# Fitting an antibody to FliT

The starting design is an antibody Fv, a pair of heavy and light variable domains, set against a largely helical face of the protein FliT.

Target sequence: MATLEKQLYDANRAREVLENEVFIQVWADVEQELTKAWQESPARDVEGREKIFLTLQMLRKLHKAIQSTLDSGKLAEKELQHKKTLADRARGIWPQ

Starting design: VH: EVQLVESGGGLVQPGGSLRLSCAASGFKFKYIVMNWVRQAPGKGLEWVGFIRTKLAGGTTEYSTSVKGRFTISRDNSKNTLYLQMNSLRAEDTAVYYCARRGNNGSFEFWGQGTLVTVSS VL: DIQMTQSPSSLSASVGDRVTITCRASSSLGPTHWYQQKPGKAPKLLIYDTSSLQSGVPSRFSGSGSGTDYTLTISSLQPEDFATYYCQQHYVEEFTFGQGTKLEIK

Backbone model:
């Protein structure tokens, strides 16, 4: 596989994850559970509240990493279409 | 049972606007990427666009033929998908389908469609 | 843009015939799905992921292909199979259908 084609392939795998109904529901449930735990925690429990916050940030970073793979494929798709256009123009200038 | 029911189609003049609705039932709408697909009379199918879930940012993607003129939105509290069509042209005349696509990119569930006719 | 070209555009056949419809994609990046559409009705998914049969679809339908070339085959045509058939593929952001193949009774 060329690098652009691999990026597009991987992006489709990432899209399948992000659009999976079970993944979406479980993610929402976990994020809500941690948010509720933070909201209900005592203000004096500074260490506990910080652990919840860092856990939420880590979950969001994981989601962003999957999204970044998808976004790279969006760019790869456009670049592949651009290469096709240039190849078609070159063939039209020098017919085969 | 998954059901998708489109409404809001009709006759509109070129340059006009129209908003379509799609009522969804039988599944957890808020967790599903939703699509619009259209078919001009006697012609083939053309994907119009989709809207992602709120978790994915609720972002939209459009075909080049409608980009800048059409806007897809959703109301998860009403299980309803919308298509706002502006600057309508004769070539936008079509039956508009609401569709749920599967994880693999196929369109497994379709509504019955609603006809939009753009004519002076 | 992704382009999907179906062949033939239309076809006349008799009940019992073996029918093959082809679909050529402009790029080799994903599986192909197949749909049946009867007049006045929404499309119905027949084959997904190139060769997997959708639930409730008769076994006379089959799909195959790889790269840019994909086929839908009906092994023994039945009266209810007269319809228009579409292939479909997608990139990350774009979904594209073939122009359709109309299958008519001879």
């Amino acid at each position: 596989m060329a690098t652009l084609e691999k990026q597009l392939y991987d992006a489709n795998r990432a899209r399948e994850v992000l659009e999976n109904e079970v993944f979406i529901q479980v993610w929402a449930d976990v994020e809500q559970e941690l948010t509720k735990a933070w909201q209900e925690s005592p203000a004096r429990d500074v260490e506990g509240r910080e652990k919840i916050f860092l856990t939420l940030q880590m979950l969001r970073k994981l989601h962003k990493a999957i999204q970044s793979t998808l976004d790279s494929g969006k760019l790869a798709e456009k670049e592949l279409q651009h290469k096709k256009t240039l190849a078609d123009r070159a063939r039209g200038i020098w017919p085969q | 049972e998954v059901q998708l029911v489109e409404s809001g189609g009709g006759l509109v003049q070129p340059g006009g606007s129209l908003r379509l609705s799609c009522a969804a039932s039988g599944f957890k709408f808020k967790y599903i990427v939703m699509n619009w697909v259209r078919q001009a009379p006697g012609k083939g199918l053309e994907w119009v666009g989709f809207i992602r879930t709120k978790l994915a940012g609720g972002t939209t993607e459009y075909s080049t033929s409608v980009k800048g003129r059409f806007t897809i939105s959703r109301d998860n509290s009403k299980n309803t998908l919308y298509l706002q069509m502006n600057s309508l042209r004769a070539e936008d005349t079509a039956v508009y389908y609401c569709a749920r696509r599967g994880n693999n990119g196929s369109f497994e569930f379709w509504g019955q469609g609603t006809l939009v006719t753009v004519s002076s | 843009d992704i382009q999907m070209t179906q062949s033939p555009s239309s076809l006349s056949a008799s009940v019992g015939d073996r029918v093959t419809i082809t679909c050529r994609a402009s790029s080799s990046l994903g599986p192909t799905h197949w749909y049946q559409q009867k007049p006045g009705k929404a499309p119905k998914l027949l084959i997904y992921d190139t060769s997997s049969l959708q639930s409730g679809v008769p076994s006379r339908f089959s799909g195959s292909g790889s790269g840019t070339d994909y086929t839908l085959t009906i092994s023994s045509l039945q009266p209810e199979d007269f319809a228009t058939y579409y292939c479909q593929q997608h990139y990350v952001e774009e979904f594209t259908f073939g122009q359709g193949t109309k299958l008519e009774i001879k």

All structures and binding outcomes here come from computation, and none has been measured. Numbering is sequential along each chain. Antibody residues are marked heavy or light, and all others belong to the target.

The heavy chain lies over the stretch from Glu16 to Trp27, with heavy Leu55 also reaching His63 and heavy Arg101 forming a salt bridge to Glu19. The light chain meets Leu8, Arg15, Leu70, Lys74 and Glu77. Each step alters the best design so far, called the reference, and is compared with it.

## The heavy-chain loops and the surface around Ile24

Step 1. What does phenylalanine in place of heavy Leu55, in CDR-H2, do?

Prediction: Modelled affinity increases, and this becomes the reference. Leucine touches Ile24, Trp27 and His63. Phenylalanine keeps these, adds Leu18 and Phe23, and hydrogen-bonds to His63 through its backbone. The larger ring probably fills this mostly hydrophobic patch more completely.

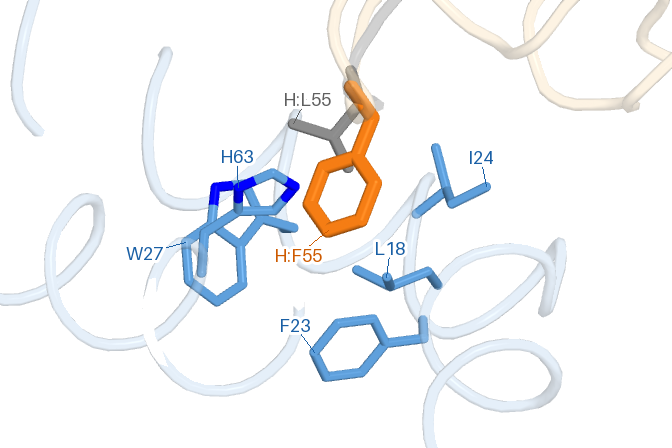
Phenylalanine in place of heavy Leu55 near Leu18, Phe23, Ile24, Trp27 and His63, with the old side chain gray, the new one orange and target residues blue. These views use one predicted model apiece and draw its polar contacts as dashes; the description keeps to bonds found in a majority of the models.

Step 2. How does leucine fare in place of heavy Arg52, in the same loop?

Prediction: Predicted affinity holds steady, so the reference stays. Arginine sits near the similarly charged Lys74, whereas leucine only grazes Glu19. Any relief from repulsion may be offset elsewhere, since heavy Arg100 loses its salt bridge to Glu21.

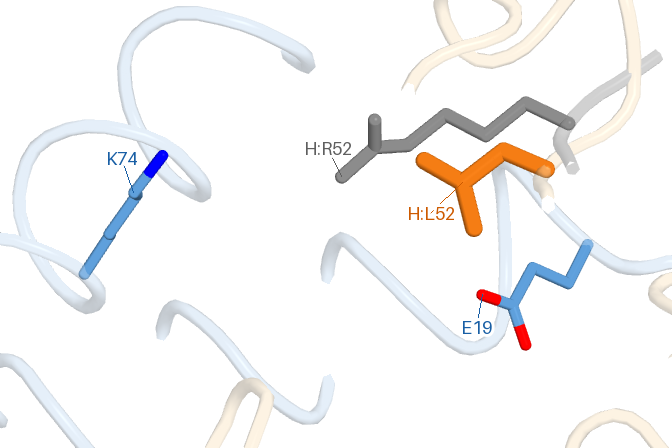
Leucine in place of heavy Arg52, with Glu19 and Lys74.

Step 3. What follows from histidine in place of heavy Asn103, in CDR-H3?

Prediction: Computed affinity is about the same, and asparagine stays. Histidine keeps the contact with Glu16, adds Glu19 and makes a backbone hydrogen bond to Arg15, all without evident benefit.

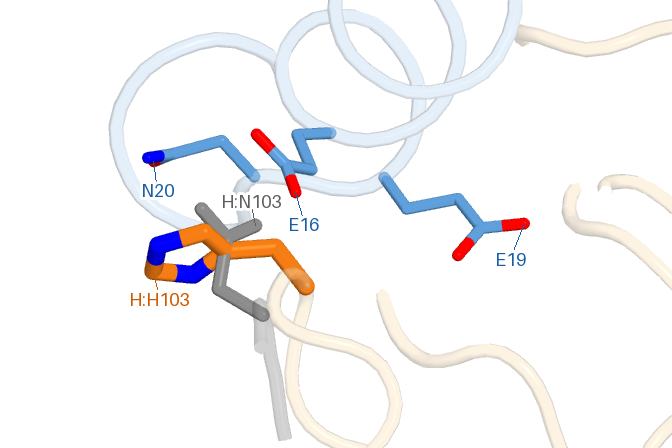
Histidine in place of heavy Asn103, with Glu16, Glu19 and Asn20.

Step 4. What happens with phenylalanine in place of heavy Tyr31, proline in place of heavy Val33, tyrosine in place of heavy Phe55 and glycine in place of light Tyr91?

Prediction: Predicted affinity decreases sharply, and the set is dropped. The original residues touch Gln25, Glu19, the Ile24 patch and Glu77, respectively. The variant has no reliably modelled placement, so its contacts cannot be read and no single substitution can be blamed.

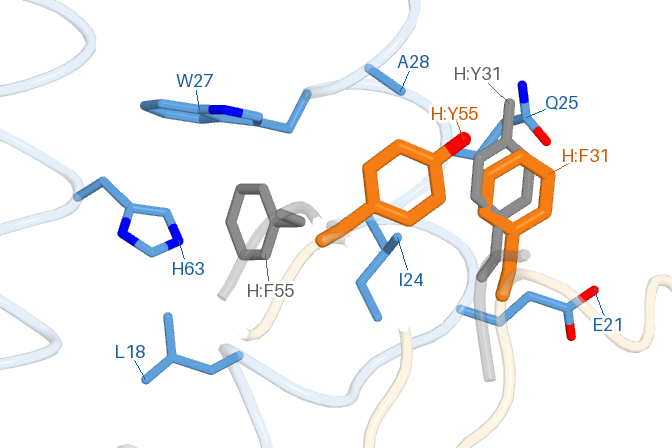
Tyrosine in place of heavy Phe55 and phenylalanine in place of heavy Tyr31, near Leu18, Ile24, Gln25, Trp27 and His63.

Step 5. What about asparagine in place of heavy Tyr31, in CDR-H1?

Prediction: The expected affinity increases, giving a new reference. Tyrosine rests against Glu21, Ile24 and Gln25. Asparagine gives up Glu21, stays on Ile24 and hydrogen-bonds to Gln25, suggesting that a compact amide suits this polar edge. Light Val92 and light Glu93 also gain backbone hydrogen bonds to Glu77.

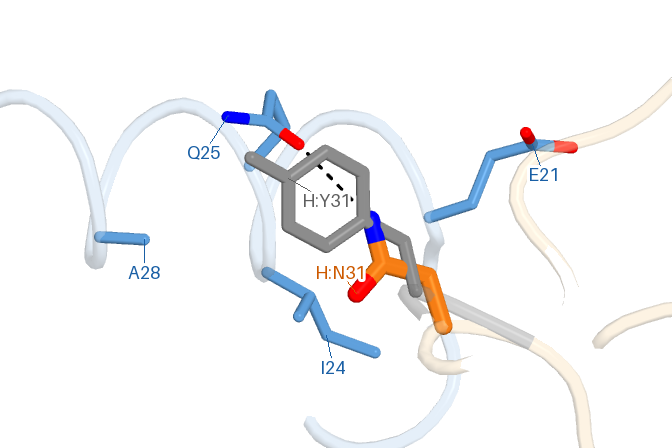
Asparagine in place of heavy Tyr31, with Glu21, Ile24 and Gln25.

Step 6. How does threonine compare in place of heavy Arg52?

Prediction: There is no appreciable change in predicted affinity, and arginine is retained. Threonine removes the positive charge near Lys74 but finds no lasting partner. Together with the leucine result, this suggests that the repulsion costs little.

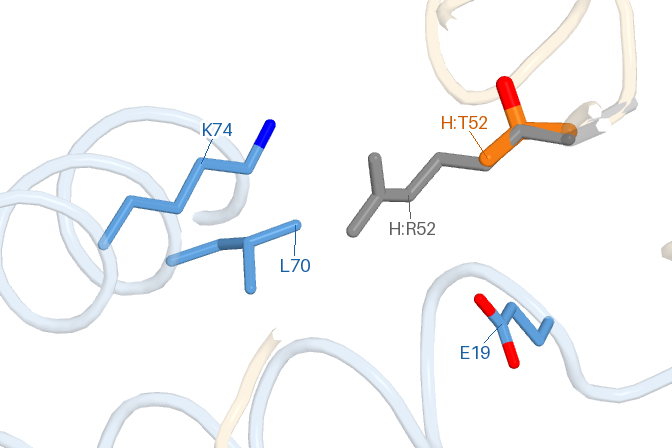
Threonine in place of heavy Arg52, with Glu19, Leu70 and Lys74.

## The light-chain loops and the surface around Glu77

Step 7. What comes of tyrosine in place of heavy Asn31, histidine in place of heavy Thr53, threonine in place of light Tyr91 and isoleucine in place of light Val92?

Prediction: A large decrease in modelled affinity rules the set out. In the reference, heavy Asn31 bonds to Gln25, heavy Thr53 brushes Leu18 and Ile24, and both light residues engage Glu77. The variant's position is too uncertain to show what disrupts the fit.

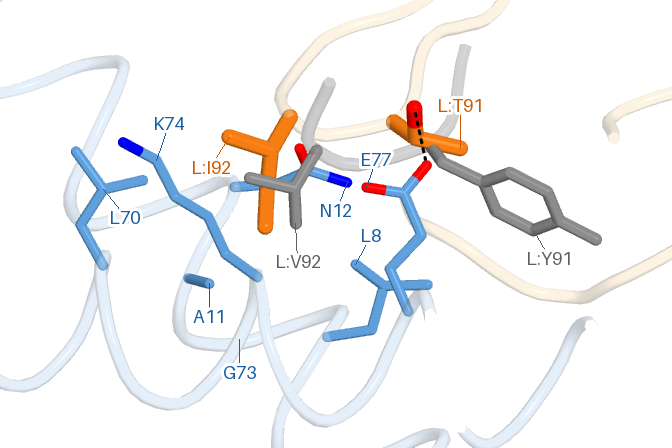
Isoleucine in place of light Val92 and threonine in place of light Tyr91, near Leu8, Leu70, Gly73 and Glu77.

Step 8. What is the effect of phenylalanine in place of heavy Ile32 with threonine in place of light Glu93, in CDR-L3?

Prediction: Computed affinity increases, and both substitutions enter the reference. Phenylalanine lies against Glu21, as isoleucine does. Threonine preserves glutamate's contacts with Lys74 and Glu77 and adds a hydrogen bond to Glu77, while heavy Arg100 loses its salt bridge. A neutral hydroxyl plausibly suits an acidic neighbour, but the substitutions are not tested separately.

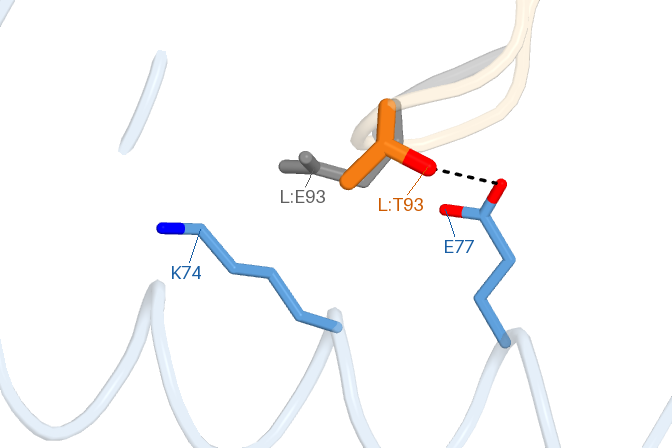
Threonine in place of light Glu93, with Lys74 and Glu77.

Step 9. How do tyrosine in place of light Ser27 and glutamine in place of light Val92 fare together?

Prediction: Predicted affinity decreases greatly, and neither is kept. Serine skims Leu80, while tyrosine meets Gln81. Glutamine touches Gly73 but lacks valine's backbone hydrogen bond to Glu77, and light Glu94 loses its own. A poorer hold on Glu77 may outweigh a new salt bridge from heavy Glu61 to Lys74.

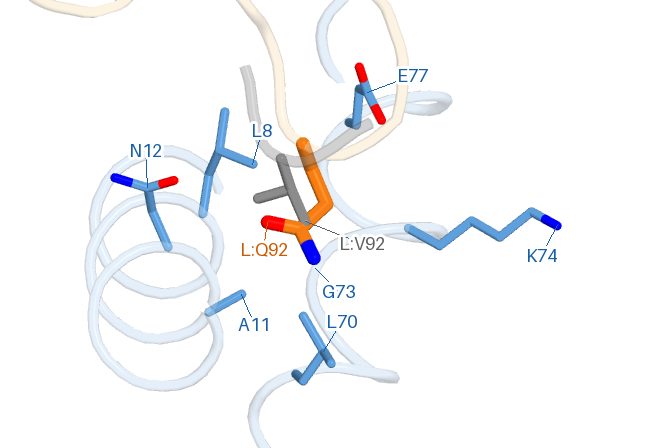
Glutamine in place of light Val92, near Leu8, Leu70, Gly73, Lys74 and Glu77.

Step 10. What does aspartate in place of light Tyr91 do?

Prediction: Modelled affinity decreases, so tyrosine stays. Its ring lies against Glu77 and Gln81. Aspartate loses Gln81 and puts a negative charge beside Glu77, while light Val92 and light Glu94 lose their backbone bonds to that residue. Repulsion and the missing ring could both contribute.

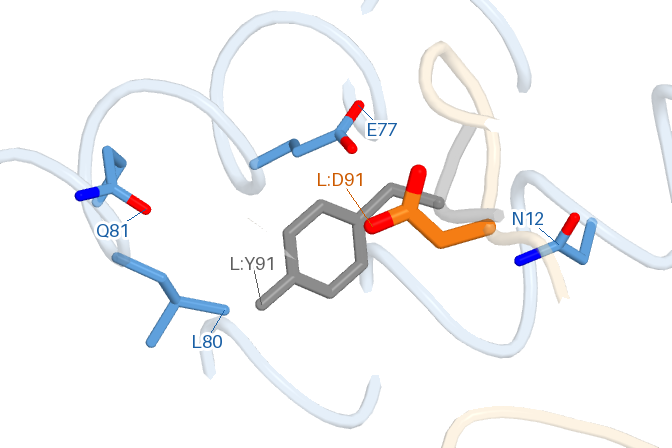
Aspartate in place of light Tyr91, with Glu77, Leu80 and Gln81.

Step 11. What about serine in place of heavy Asn104, in CDR-H3?

Prediction: Expected affinity stays level, leaving the reference as it is. Both residues only just reach Arg15, so the interface probably depends little on this side chain.

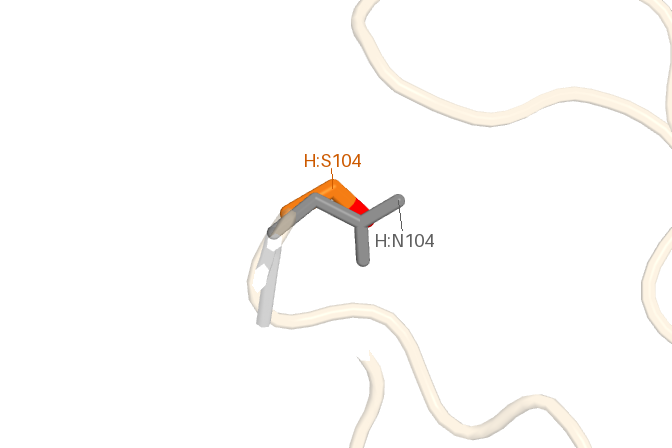
Serine in place of heavy Asn104, with no target residue near enough to draw.

Step 12. What follows from glycine in place of light Ser27, in CDR-L1?

Prediction: Predicted affinity is essentially unchanged, and serine remains. Glycine gives up a glancing contact with Leu80 that appears dispensable.

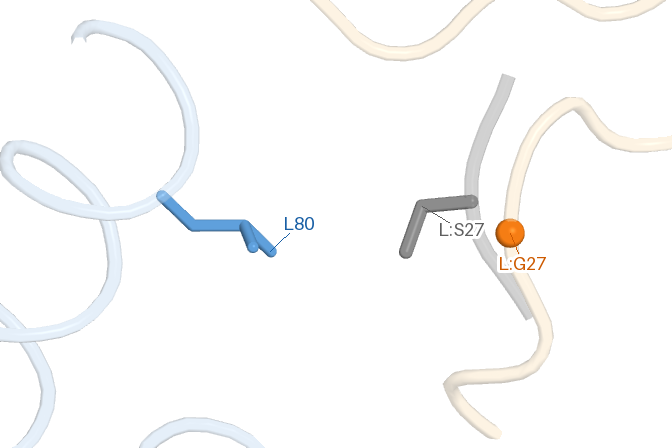
Glycine in place of light Ser27, with Leu80.

Step 13. What happens with leucine in place of heavy Phe55 and aspartate in place of light Thr93?

Prediction: The pair brings a steep decrease in computed affinity and is discarded. Leucine keeps most of phenylalanine's contacts but misses Leu18. Aspartate still touches Lys74, yet trades threonine's hydrogen bonds to Glu77 for a like-charge encounter. Both plausibly hurt, in unknown proportions.

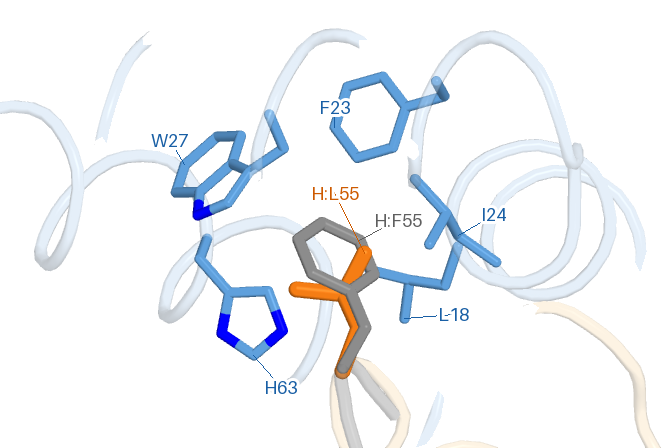
Leucine in place of heavy Phe55, with Leu18, Phe23, Ile24, Trp27 and His63.

## CDR-H3, CDR-L3 and the CDR1 loops

Step 14. How does threonine fare in place of heavy Arg101?

Prediction: Predicted affinity decreases, and arginine is kept. Arginine pairs with Glu19 despite lying near the positive Arg15, whereas threonine makes no persistent contact. The salt bridge seems to outweigh the repulsion, although light-chain contacts with Glu77 are lost too.

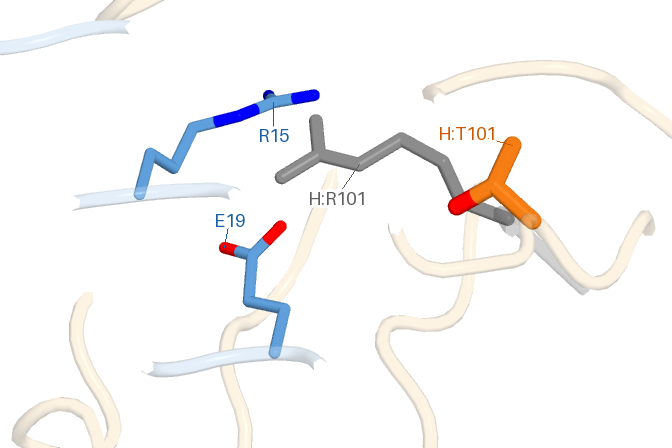
Threonine in place of heavy Arg101, with Arg15 and Glu19.

Step 15. What comes of serine in place of heavy Asn103, threonine in place of light Gly30, serine in place of light Glu94 and tryptophan in place of light Phe95?

Prediction: Modelled affinity increases, and the whole set joins the reference. Heavy Ser103 keeps the Arg15 backbone bond and Glu19 contact, exchanging Asn20 for Glu16. Light Ser94 gives up a bond to Gln81 but replaces repulsion from Glu77 with a hydrogen bond. Light Trp95 rests on Arg15 and light Thr30 brushes Asn12, where their predecessors have no stable contact. Charge relief and a ring against arginine may both help, but neither is isolated.

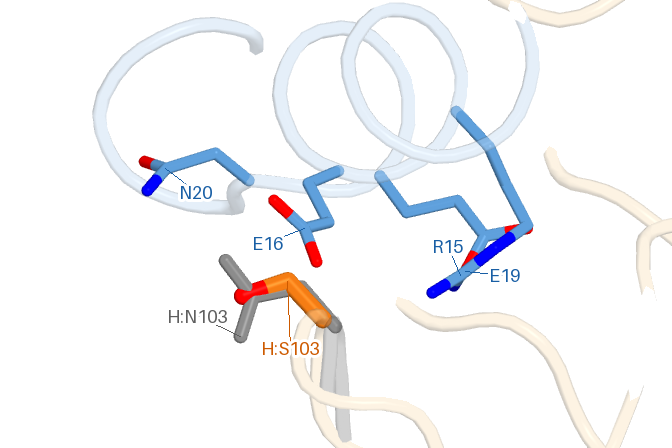
Serine in place of heavy Asn103, with Arg15, Glu16, Glu19 and Asn20.

Step 16. What is the effect of valine in place of heavy Phe32, phenylalanine in place of light Leu29, and glycine in place of both light Thr93 and light Ser94?

Prediction: Expected affinity decreases, so the reference stands. Valine still meets Glu21, and phenylalanine adds Glu5 to leucine's contact with Leu8. The glycines, however, forfeit the hydrogen bonds to Glu77 and may loosen the loop, a plausible though unproven cause.

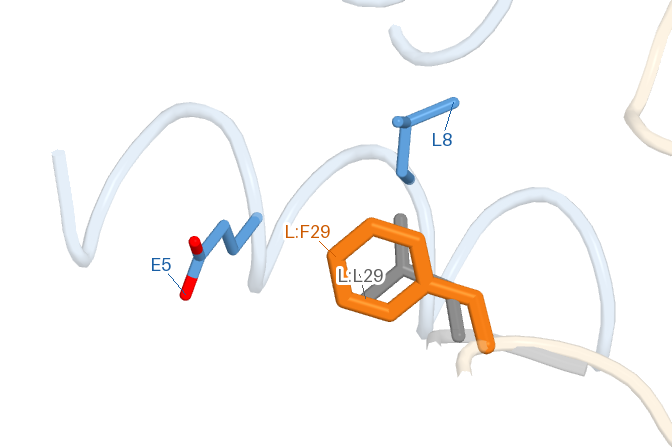
Phenylalanine in place of light Leu29, with Glu5 and Leu8.

Step 17. What about tyrosine in place of heavy Asn31 with isoleucine in place of heavy Phe32?

Prediction: Computed affinity decreases markedly, and neither reversion is carried forward. Tyrosine touches Ile24 and Gln25 without asparagine's hydrogen bond, and isoleucine keeps the Glu21 contact. Light Val92 also slips away from Asn12 and Leu70. The direction agrees with step 5, but the contacts do not fully explain the size.

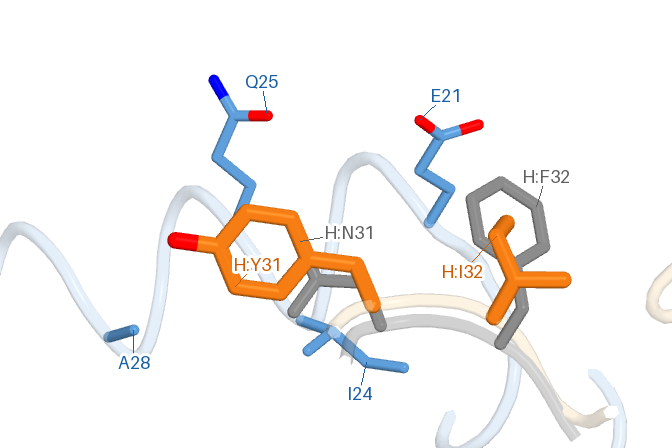
Tyrosine in place of heavy Asn31 and isoleucine in place of heavy Phe32, with Glu21, Ile24 and Gln25.

Step 18. What does tyrosine in place of light Thr30 do?

Prediction: Predicted affinity is about equal, so threonine stays. Where threonine only grazes Asn12, tyrosine lies against Asn12 and Leu8 and hydrogen-bonds to the Leu8 backbone. Light Val92 meanwhile loses Ala11, Asn12 and Leu70, perhaps cancelling the gain.

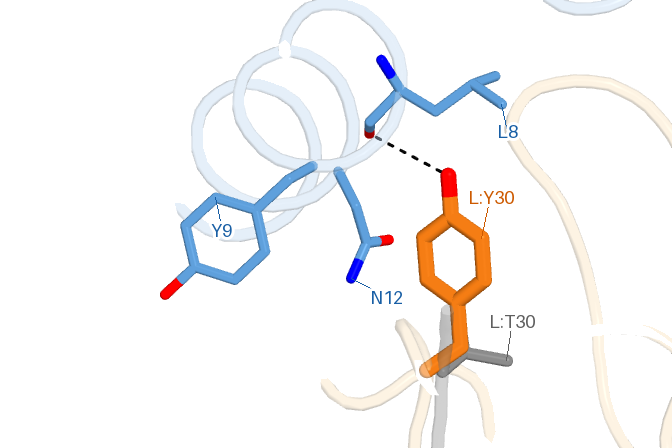
Tyrosine in place of light Thr30, with Leu8, Tyr9 and Asn12.

## The whole interface

The best design is the reference from step 15, with a confidently modelled interface and far higher predicted affinity than the start. It carries heavy Asn31, Phe32, Phe55 and Ser103, and light Thr30, Thr93, Ser94 and Trp95.

Final design: VH: EVQLVESGGGLVQPGGSLRLSCAASGFKFKNFVMNWVRQAPGKGLEWVGFIRTKFAGGTTEYSTSVKGRFTISRDNSKNTLYLQMNSLRAEDTAVYYCARRGSNGSFEFWGQGTLVTVSS VL: DIQMTQSPSSLSASVGDRVTITCRASSSLTPTHWYQQKPGKAPKLLIYDTSSLQSGVPSRFSGSGSGTDYTLTISSLQPEDFATYYCQQHYVTSWTFGQGTKLEIK

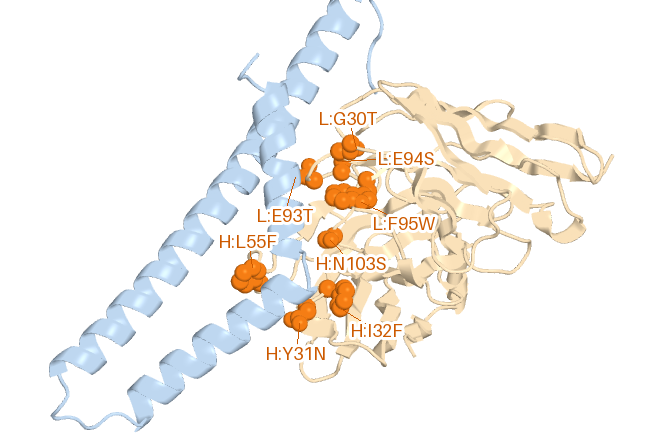
The final complex, with the target pale blue, the antibody pale orange and side chains that differ from the start as orange spheres.

On the heavy chain, the predictions favor phenylalanine at 55 for the patch of Leu18, Phe23, Ile24, Trp27 and His63, a compact amide at 31 for Gln25, and arginine at 101 for Glu19. Each is supported by a single substitution.

On the light chain, they favor tyrosine over aspartate at 91 and valine at 92, which nestles among Leu8, Ala11, Asn12, Leu70, Gly73 and Lys74. They also favor small hydroxyl side chains at 93 and 94 for Glu77 and tryptophan at 95 against Arg15. Apart from position 91, these preferences rest on combined substitutions, as does the one for heavy Phe32.

Heavy positions 52, 103 and 104 and light positions 27 and 30 tolerate the substitutions tried singly, without predicted gain. The predictions argue chiefly against placing acidic side chains beside Glu77, stripping away the hydrogen bonds to it, or giving up the salt bridge to Glu19.